User: The target is a CheY-like chemotaxis protein from Roseomonas.

Target sequence: MCDVLVVEDQAIVRMVLVDMLEDEGLAVREAATPEDALRFMEGPAGCSVLVTDIDLGVAGMDGFVVAARGRHHTPDLSVLFLSGRPSHFNGRSYSEKERTLIKPFRREELLTAVRALLSH

Starting minibinder sequence: MTAAERRYEALLGAIARQIEIVARSRLPGPRRERHLEQLTGIYESLSKRPPESVSKFEALEALQVIKDIQDDIDQ

The two are predicted to dock like this:
């Protein structure tokens, strides 16, 4: 089973994120595109937490769209949104199943957010 | 190769590639020069250090600079 699905189009950023999470013993899956992320989430295996960058390099398919569509399949999906731009988060309210982080962040910030989302 | 060495090599390669992209871009000259100075400064600073001394946070920091510059080019 999967603890975290990481969605990130920048390969080295994705490598760093996966490395940080796997170092904590978490089971991690990764997707480079929103299409691959959605394909995975529509399959039989699911992850407890979606970690997604907002900007995924595909017009009309940002991390908010990925999260919203993933919740059609997994209504209880917890999401950590990542962005290098604080403005991506302006004017939005976030549920208890959602957190945000601004890049760059330290390993401990990522892990604190993910662990909070993995717990009840 | 260690994970730190792989990350280090990939990071320096990404910065070098971004330098080339900026140099060939259609950005106004002053803006292009500012990006080149920033990227070359980061490259020089990192290239003086052993791979294991470059933290994951520093890698994410440099990668965010690359992303911001690419977004500037794409506008």
């Amino acid at each position: 089973m999967c603890d975290v699905l990481v969605v990130e189009d920048q390969a080295i950023v994705r490598m760093v994120l996966v490395d940080m999470l796997e170092d904590e013993g978490l089971a991690v899956r990764e997707a480079a595109t929103p299409e691959d992320a959605l394909r995975f989430m529509e399959g039989p295996a699911g992850c407890s937490v979606l970690v997604t960058d907002i900007d995924l390099g595909v017009a009309g398919m940002d991390g908010f769209v990925v999260a919203a569509r993933g919740r059609h399949h997994t209504p209880d999906l917890s999401v950590l949104f990542l962005s290098g731009r604080p403005s991506h988060f302006n004017g939005r309210s976030y549920s208890e199943k959602e957190r945000t982080l601004i890049k760059p962040f330290r390993r401990e910030e990522l892990l604190t957010a993910v662990r909070a989302l993995l717990s009840h | 190769m260690t994970a730190a060495e792989r990350r280090y090599e990939a990071l320096l390669g990404a910065i070098a590639r971004q330098i080339e992209i900026v140099a060939r871009s259609r950005l106004p000259g002053p803006r292009r020069e500012r990006h080149l100075e920033q990227l070359t400064g980061i490259y020089e600073s990192l290239s003086k250090r052993p791979p294991e001394s470059v933290s994951k946070f520093e890698a994410l920091e440099a990668l965010q600079v690359i992303k911001d510059i690419q977004d500037d080019i794409d506008q």

All structures here are computed models of the complex, and the binding outcomes are predicted from them rather than measured.

What does p.Leu60Phe + p.Leu63Gln do to the binder?

Model: Predicted affinity is much lower, so the starting sequence remains the working design. Both leucines sit on binder helix 3, with Leu60 against target Val13, Val16, Pro104 and Phe105, and Leu63 against target Ile12 and Val13. The variant cannot be placed reliably. Extra bulk, a polar amide on this hydrophobic patch, or both may be responsible.

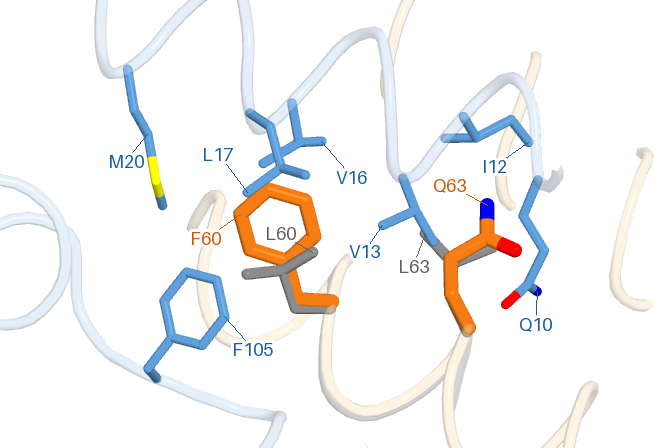
p.Leu60Phe + p.Leu63Gln overlaid on the earlier pose, with old side chains gray, new ones orange and target residues, including Ile12, Val13, Val16 and Phe105, blue. The close-ups each come from a single predicted structure, whose polar contacts are dashed; the discussion ignores those that don't recur across predictions.

User: What about p.Glu61Arg + p.Gln64Ala?

Model: This variant scores far below the working design. On helix 3, Glu61 originally rests against target Pro104 and Gln64 against target Gly84, both loop residues. Reversing one charge and shortening the other side chain leaves no dependable binding model, and the pair cannot show which edit matters.

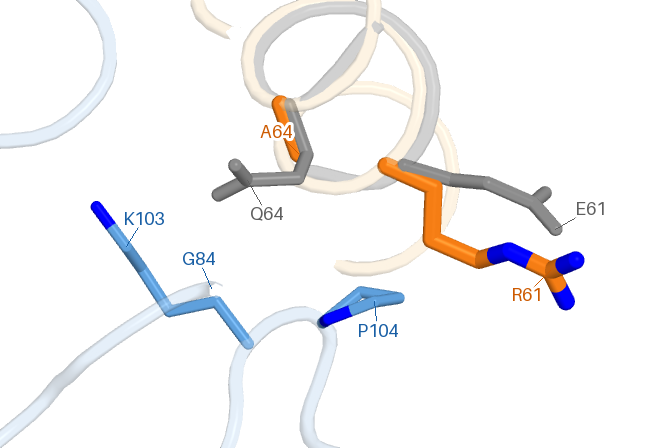
p.Glu61Arg + p.Gln64Ala overlaid on the earlier pose, with target Gly84, Lys103 and Pro104.

User: And p.Gln64Ser by itself?

Model: It is predicted to be very damaging, and the binder's placement becomes uncertain. Serine is still polar but may be too short to reach target Gly84 as glutamine does. Lost reach could also contribute to the previous result with alanine.

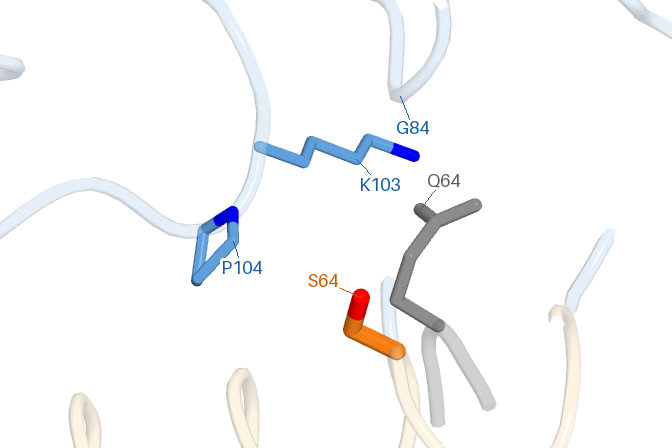
p.Gln64Ser with target Gly84, Lys103 and Pro104.

User: How does p.Phe57Glu + p.Glu61Arg fare?

Model: It is expected to hurt badly. Binder Phe57, on helix 3, lies along the target loop of Pro104, Phe105 and Arg106, and binder Glu61 shares the proline. No clear binding arrangement emerges for the variant. Losing the aromatic ring is a plausible cause, though arginine at 61 appears in an earlier large loss too.

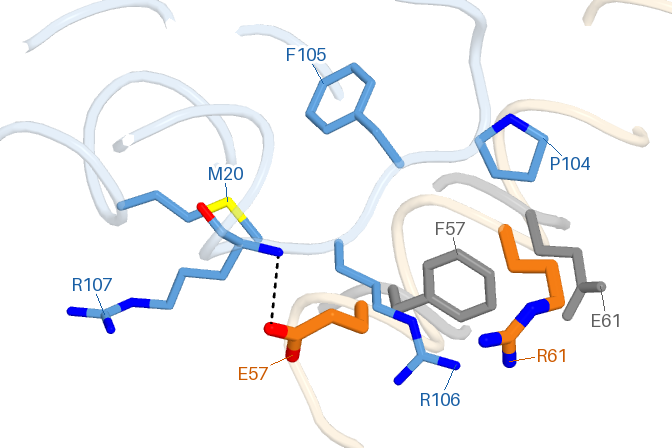
p.Phe57Glu + p.Glu61Arg with target Pro104, Phe105, Arg106 and Arg107.

User: What happens with p.Phe57Tyr?

Model: Predicted affinity is lower, and the working design is unchanged. Tyrosine meets the same target residues as phenylalanine, Pro104, Phe105 and Arg106, so the contacts do not explain the cost of the added hydroxyl.

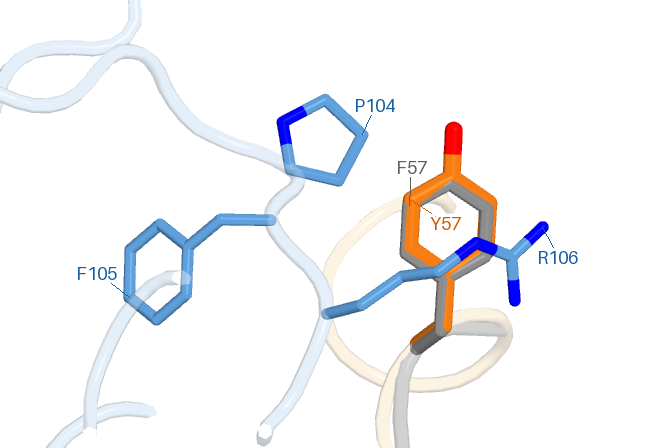
p.Phe57Tyr with target Pro104, Phe105 and Arg106.

User: And p.Phe57Trp + p.Leu63Phe?

Model: The pair scores far below the working design. It enlarges both the ring on the target's Pro104 loop and the side chain facing target Ile12 and Val13, and the resulting complex is too uncertain to interpret. Both replacements are hydrophobic, which suggests that shape matters as well as greasiness.

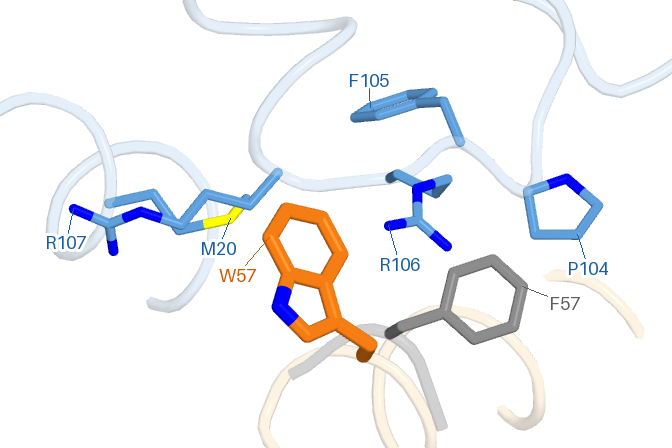
p.Phe57Trp with target Met20, Pro104, Phe105 and Arg106.

User: What does p.Leu11Gly + p.Phe57Trp give?

Model: Predicted affinity is again far lower. Leu11, on binder helix 1, only grazes target Ile12, but glycine could destabilize that helix. Tryptophan might also fit the target loop less well than binder Phe57. Without a trustworthy model or either edit alone, both explanations stay open.

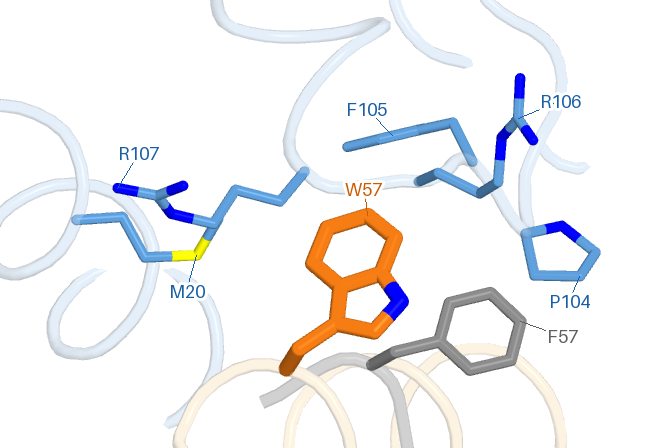
p.Phe57Trp beside target Pro104, Phe105, Arg106 and Arg107.

User: What about p.Ala59Glu?

Model: This edit is expected to help, and it enters the working design. Ala59, on binder helix 3, has no consistent contact with the target, whereas glutamate reaches target Val16. It makes no salt bridge to the target, so the gain may come from its longer carbon chain covering more of the valine.

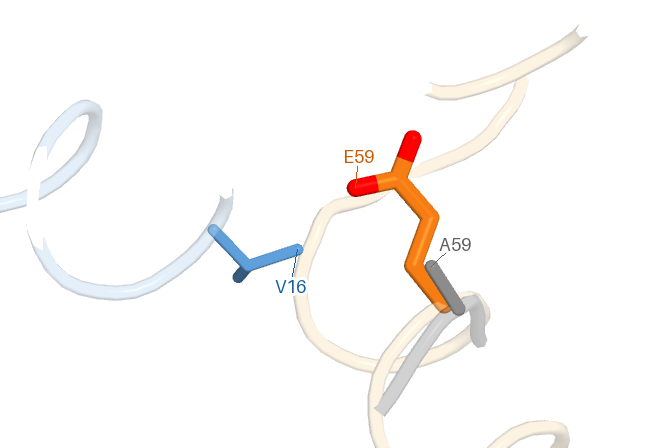
p.Ala59Glu with target Val16.

User: On that background, how does p.Leu11Ala + p.Phe57Tyr do?

Model: It is predicted to be highly damaging. The edits trim a binder leucine that brushes target Ile12 and alter the ring on the target's Pro104 loop, leaving no well-defined complex. Tyrosine alone is unfavorable in the starting design, and alanine might add to that by weakening the binder's internal packing.

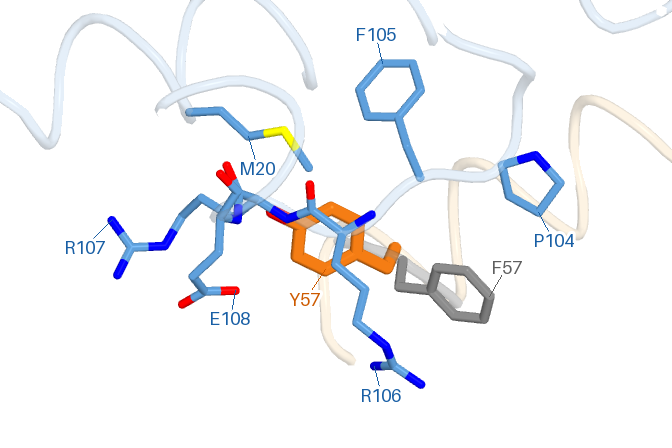
p.Phe57Tyr overlaid on the earlier pose, with target Pro104, Phe105 and Arg106.

User: And p.Lys56Arg + p.Glu59Gln?

Model: Predicted affinity is about the same, so the working design stays. Lys56, on binder helix 3, lies against target Val16, Asp19 and Met20 and forms salt bridges with Asp19 and Asp23. Arginine keeps both bridges but comes near the like-charged target Arg107. Glutamine at 59 still touches target Val16, consistent with reach mattering more than charge there, although the two edits could offset each other.

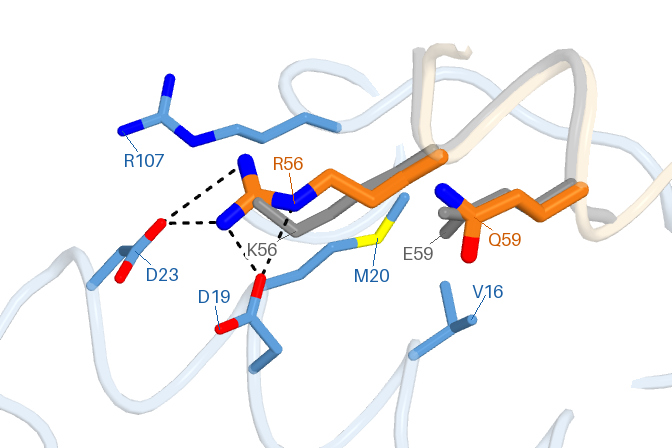
p.Lys56Arg + p.Glu59Gln with target Val16, Asp19, Met20, Asp23 and Arg107.

User: What is the outcome for p.Arg6Lys + p.Glu61Leu?

Model: It scores far below the working design. Arg6, on binder helix 1, has only a glancing contact with target Met15, and lysine preserves its charge. Replacing binder Glu61 beside target Pro104 is the larger chemical change and thus the likelier cause, but the edits are not separated and the variant has no reliable placement.

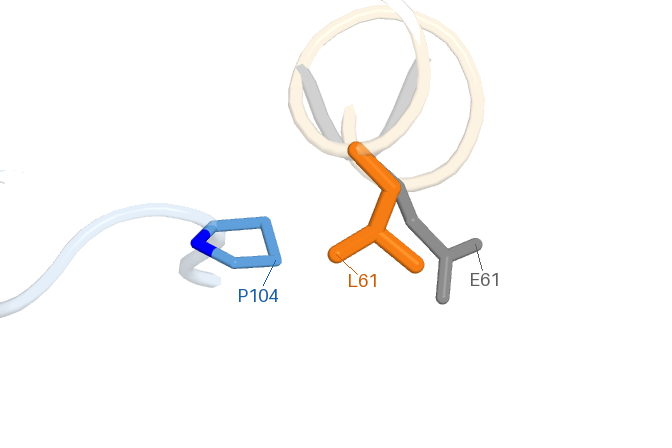
p.Glu61Leu overlaid on the earlier pose, with target Pro104.

User: How about p.Lys56Arg + p.Phe57Tyr?

Model: Predicted affinity is higher, and both edits are carried forward. Binder Arg56 still lies against target Val16, Asp19 and Met20, keeping the salt bridge to Asp23 but not to Asp19. Binder Tyr57 retains the contacts with target Pro104, Phe105 and Arg106. These contacts do not account for the gain. Neither edit brings an improvement in earlier variants, so their effects seem to depend on the surrounding sequence.

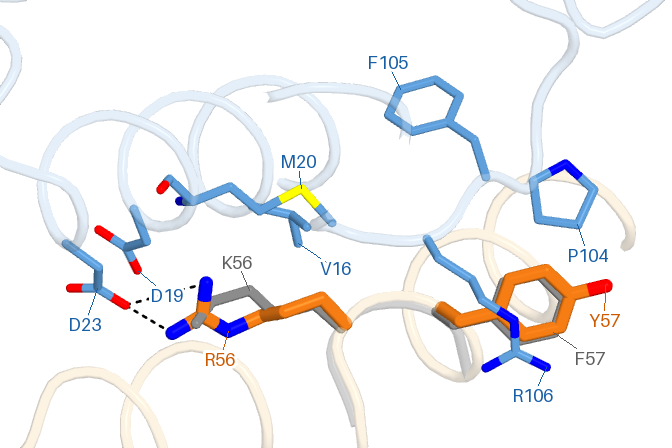
p.Lys56Arg + p.Phe57Tyr with target Val16, Asp19, Met20, Asp23 and Pro104 to Arg106.

User: What does p.Arg6Val + p.Leu63Val do?

Model: It is expected to hurt greatly. Binder Arg6 only skims target Met15, while binder Leu63 sits against target Ile12 and Val13. The new contacts cannot be read with confidence. Valine may fall short of that patch, and its branching near the backbone could weaken either binder helix.

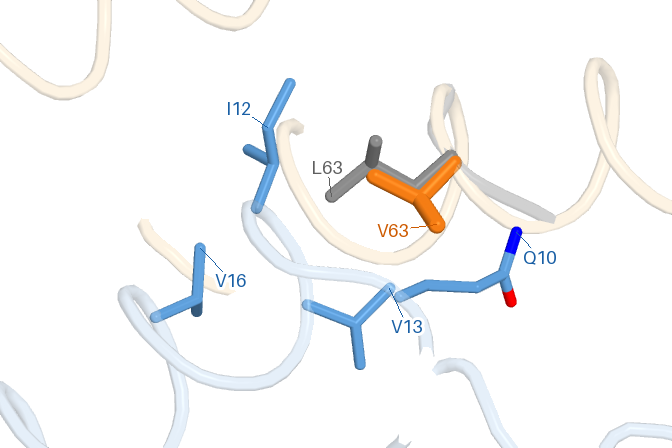
p.Leu63Val overlaid on the earlier pose, with target Gln10, Ile12, Val13 and Val16.

User: And p.Arg56Tyr + p.Val65Ile?

Model: This variant is predicted to be advantageous and becomes the working design. Binder Tyr56 keeps the contacts with target Val16, Asp19 and Met20, trades the Asp23 salt bridge for a hydrogen bond, and adds packing against target Arg107. A neutral ring with a polar tip plausibly suits this mix of hydrophobic, acidic and basic residues. Position 65, on binder helix 3, makes no lasting target contact before or after, but isoleucine could contribute through the fold, so tyrosine cannot take sole credit.

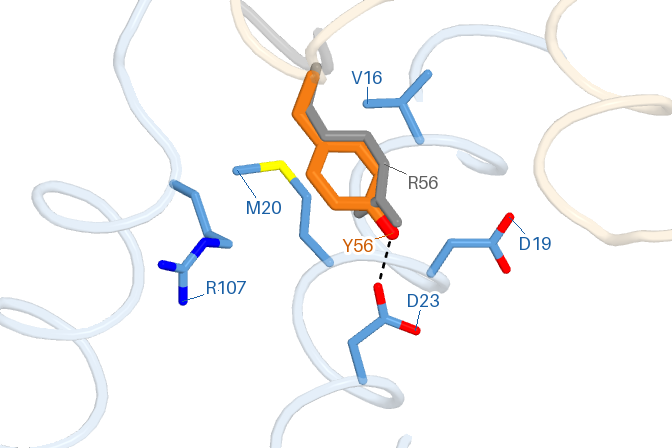
p.Arg56Tyr with target Val16, Asp19, Met20, Asp23 and Arg107.

User: What about p.Leu60Trp + p.Leu63Trp?

Model: Predicted affinity is far lower. In the working design, Leu60 touches target Val16, Pro104 and Phe105, and Leu63 touches target Ile12 and Val13. With two tryptophans the binder finds no convincing position, probably because the large rings crowd a surface that leucine already fits.

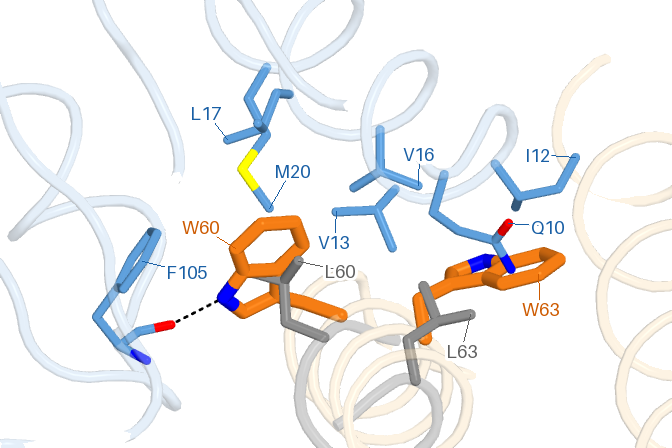
p.Leu60Trp + p.Leu63Trp with target Ile12, Val13, Val16 and Phe105.

User: How does p.Leu11Ile + p.Lys67Glu compare?

Model: It is predicted to be tolerated, scoring about level with the working design, and is not adopted. Isoleucine at 11 grazes target Ile12 just as leucine does. Lys67, on binder helix 3, touches target Gln10 and forms a salt bridge with Asp55, whereas glutamate loses both and only brushes target Lys103. That bridge therefore appears dispensable, unless the other edit compensates.

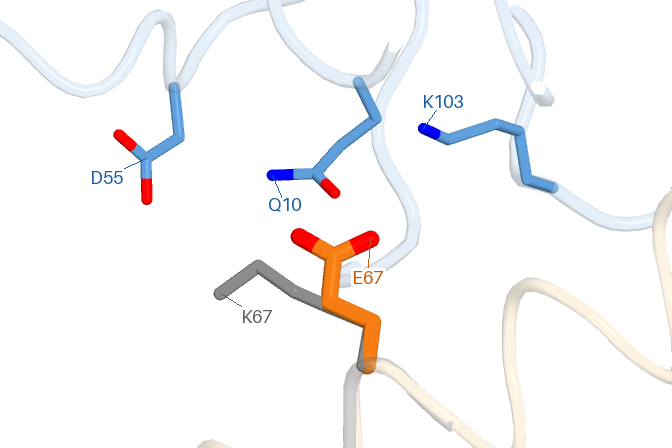
p.Lys67Glu with target Gln10, Asp55 and Lys103.

User: Which design comes out best overall?

Model: The best carries p.Lys56Tyr + p.Phe57Tyr + p.Ala59Glu + p.Val65Ile relative to the start. Its predicted affinity is far higher than the starting design's, and its interface is modelled with confidence.

Final sequence: MTAAERRYEALLGAIARQIEIVARSRLPGPRRERHLEQLTGIYESLSKRPPESVSYYEELEALQIIKDIQDDIDQ

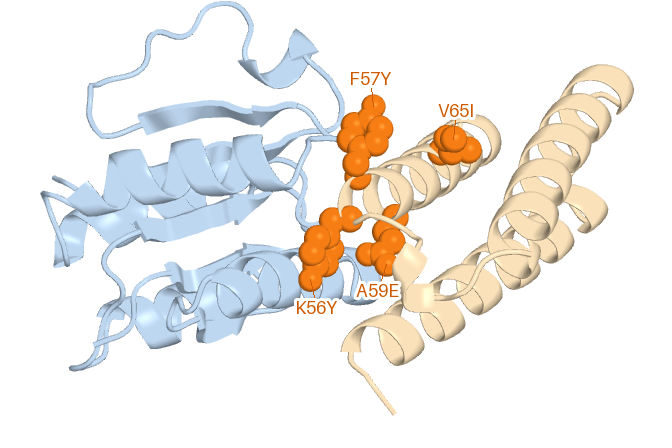
The whole final complex, with the target pale blue, the binder pale orange and side chains that differ from the start as orange spheres.

User: What does this target want from a binder?

Model: The predictions favor an interface carried mainly by binder helix 3, with medium-sized hydrophobic side chains at its center. Leu60 and Leu63 cover target Ile12, Val13, Val16, Pro104 and Phe105. Every variant that makes either larger, smaller or polar scores far lower, although each contains two edits.

Around that center, they favor tyrosine at binder 56, as seen alongside Ile65, to pack against the target and hydrogen bond to its Asp23. Position 59 benefits from a side chain long enough to reach target Val16. Position 57 suits phenylalanine or tyrosine against the target's Pro104 loop, depending on its neighbors.

At the polar edges, binder Arg7 pairs with target Asp19, and binder Asp68 and Asp71 with target Arg85, though no variant tests these. The charge at binder 67 appears flexible.

The predictions argue against shortening binder Gln64, at least in the starting design. On the weaker evidence of paired edits, they also discourage tryptophan or glutamate at 57, replacing binder Glu61, and cutting binder Leu11 down to glycine or alanine.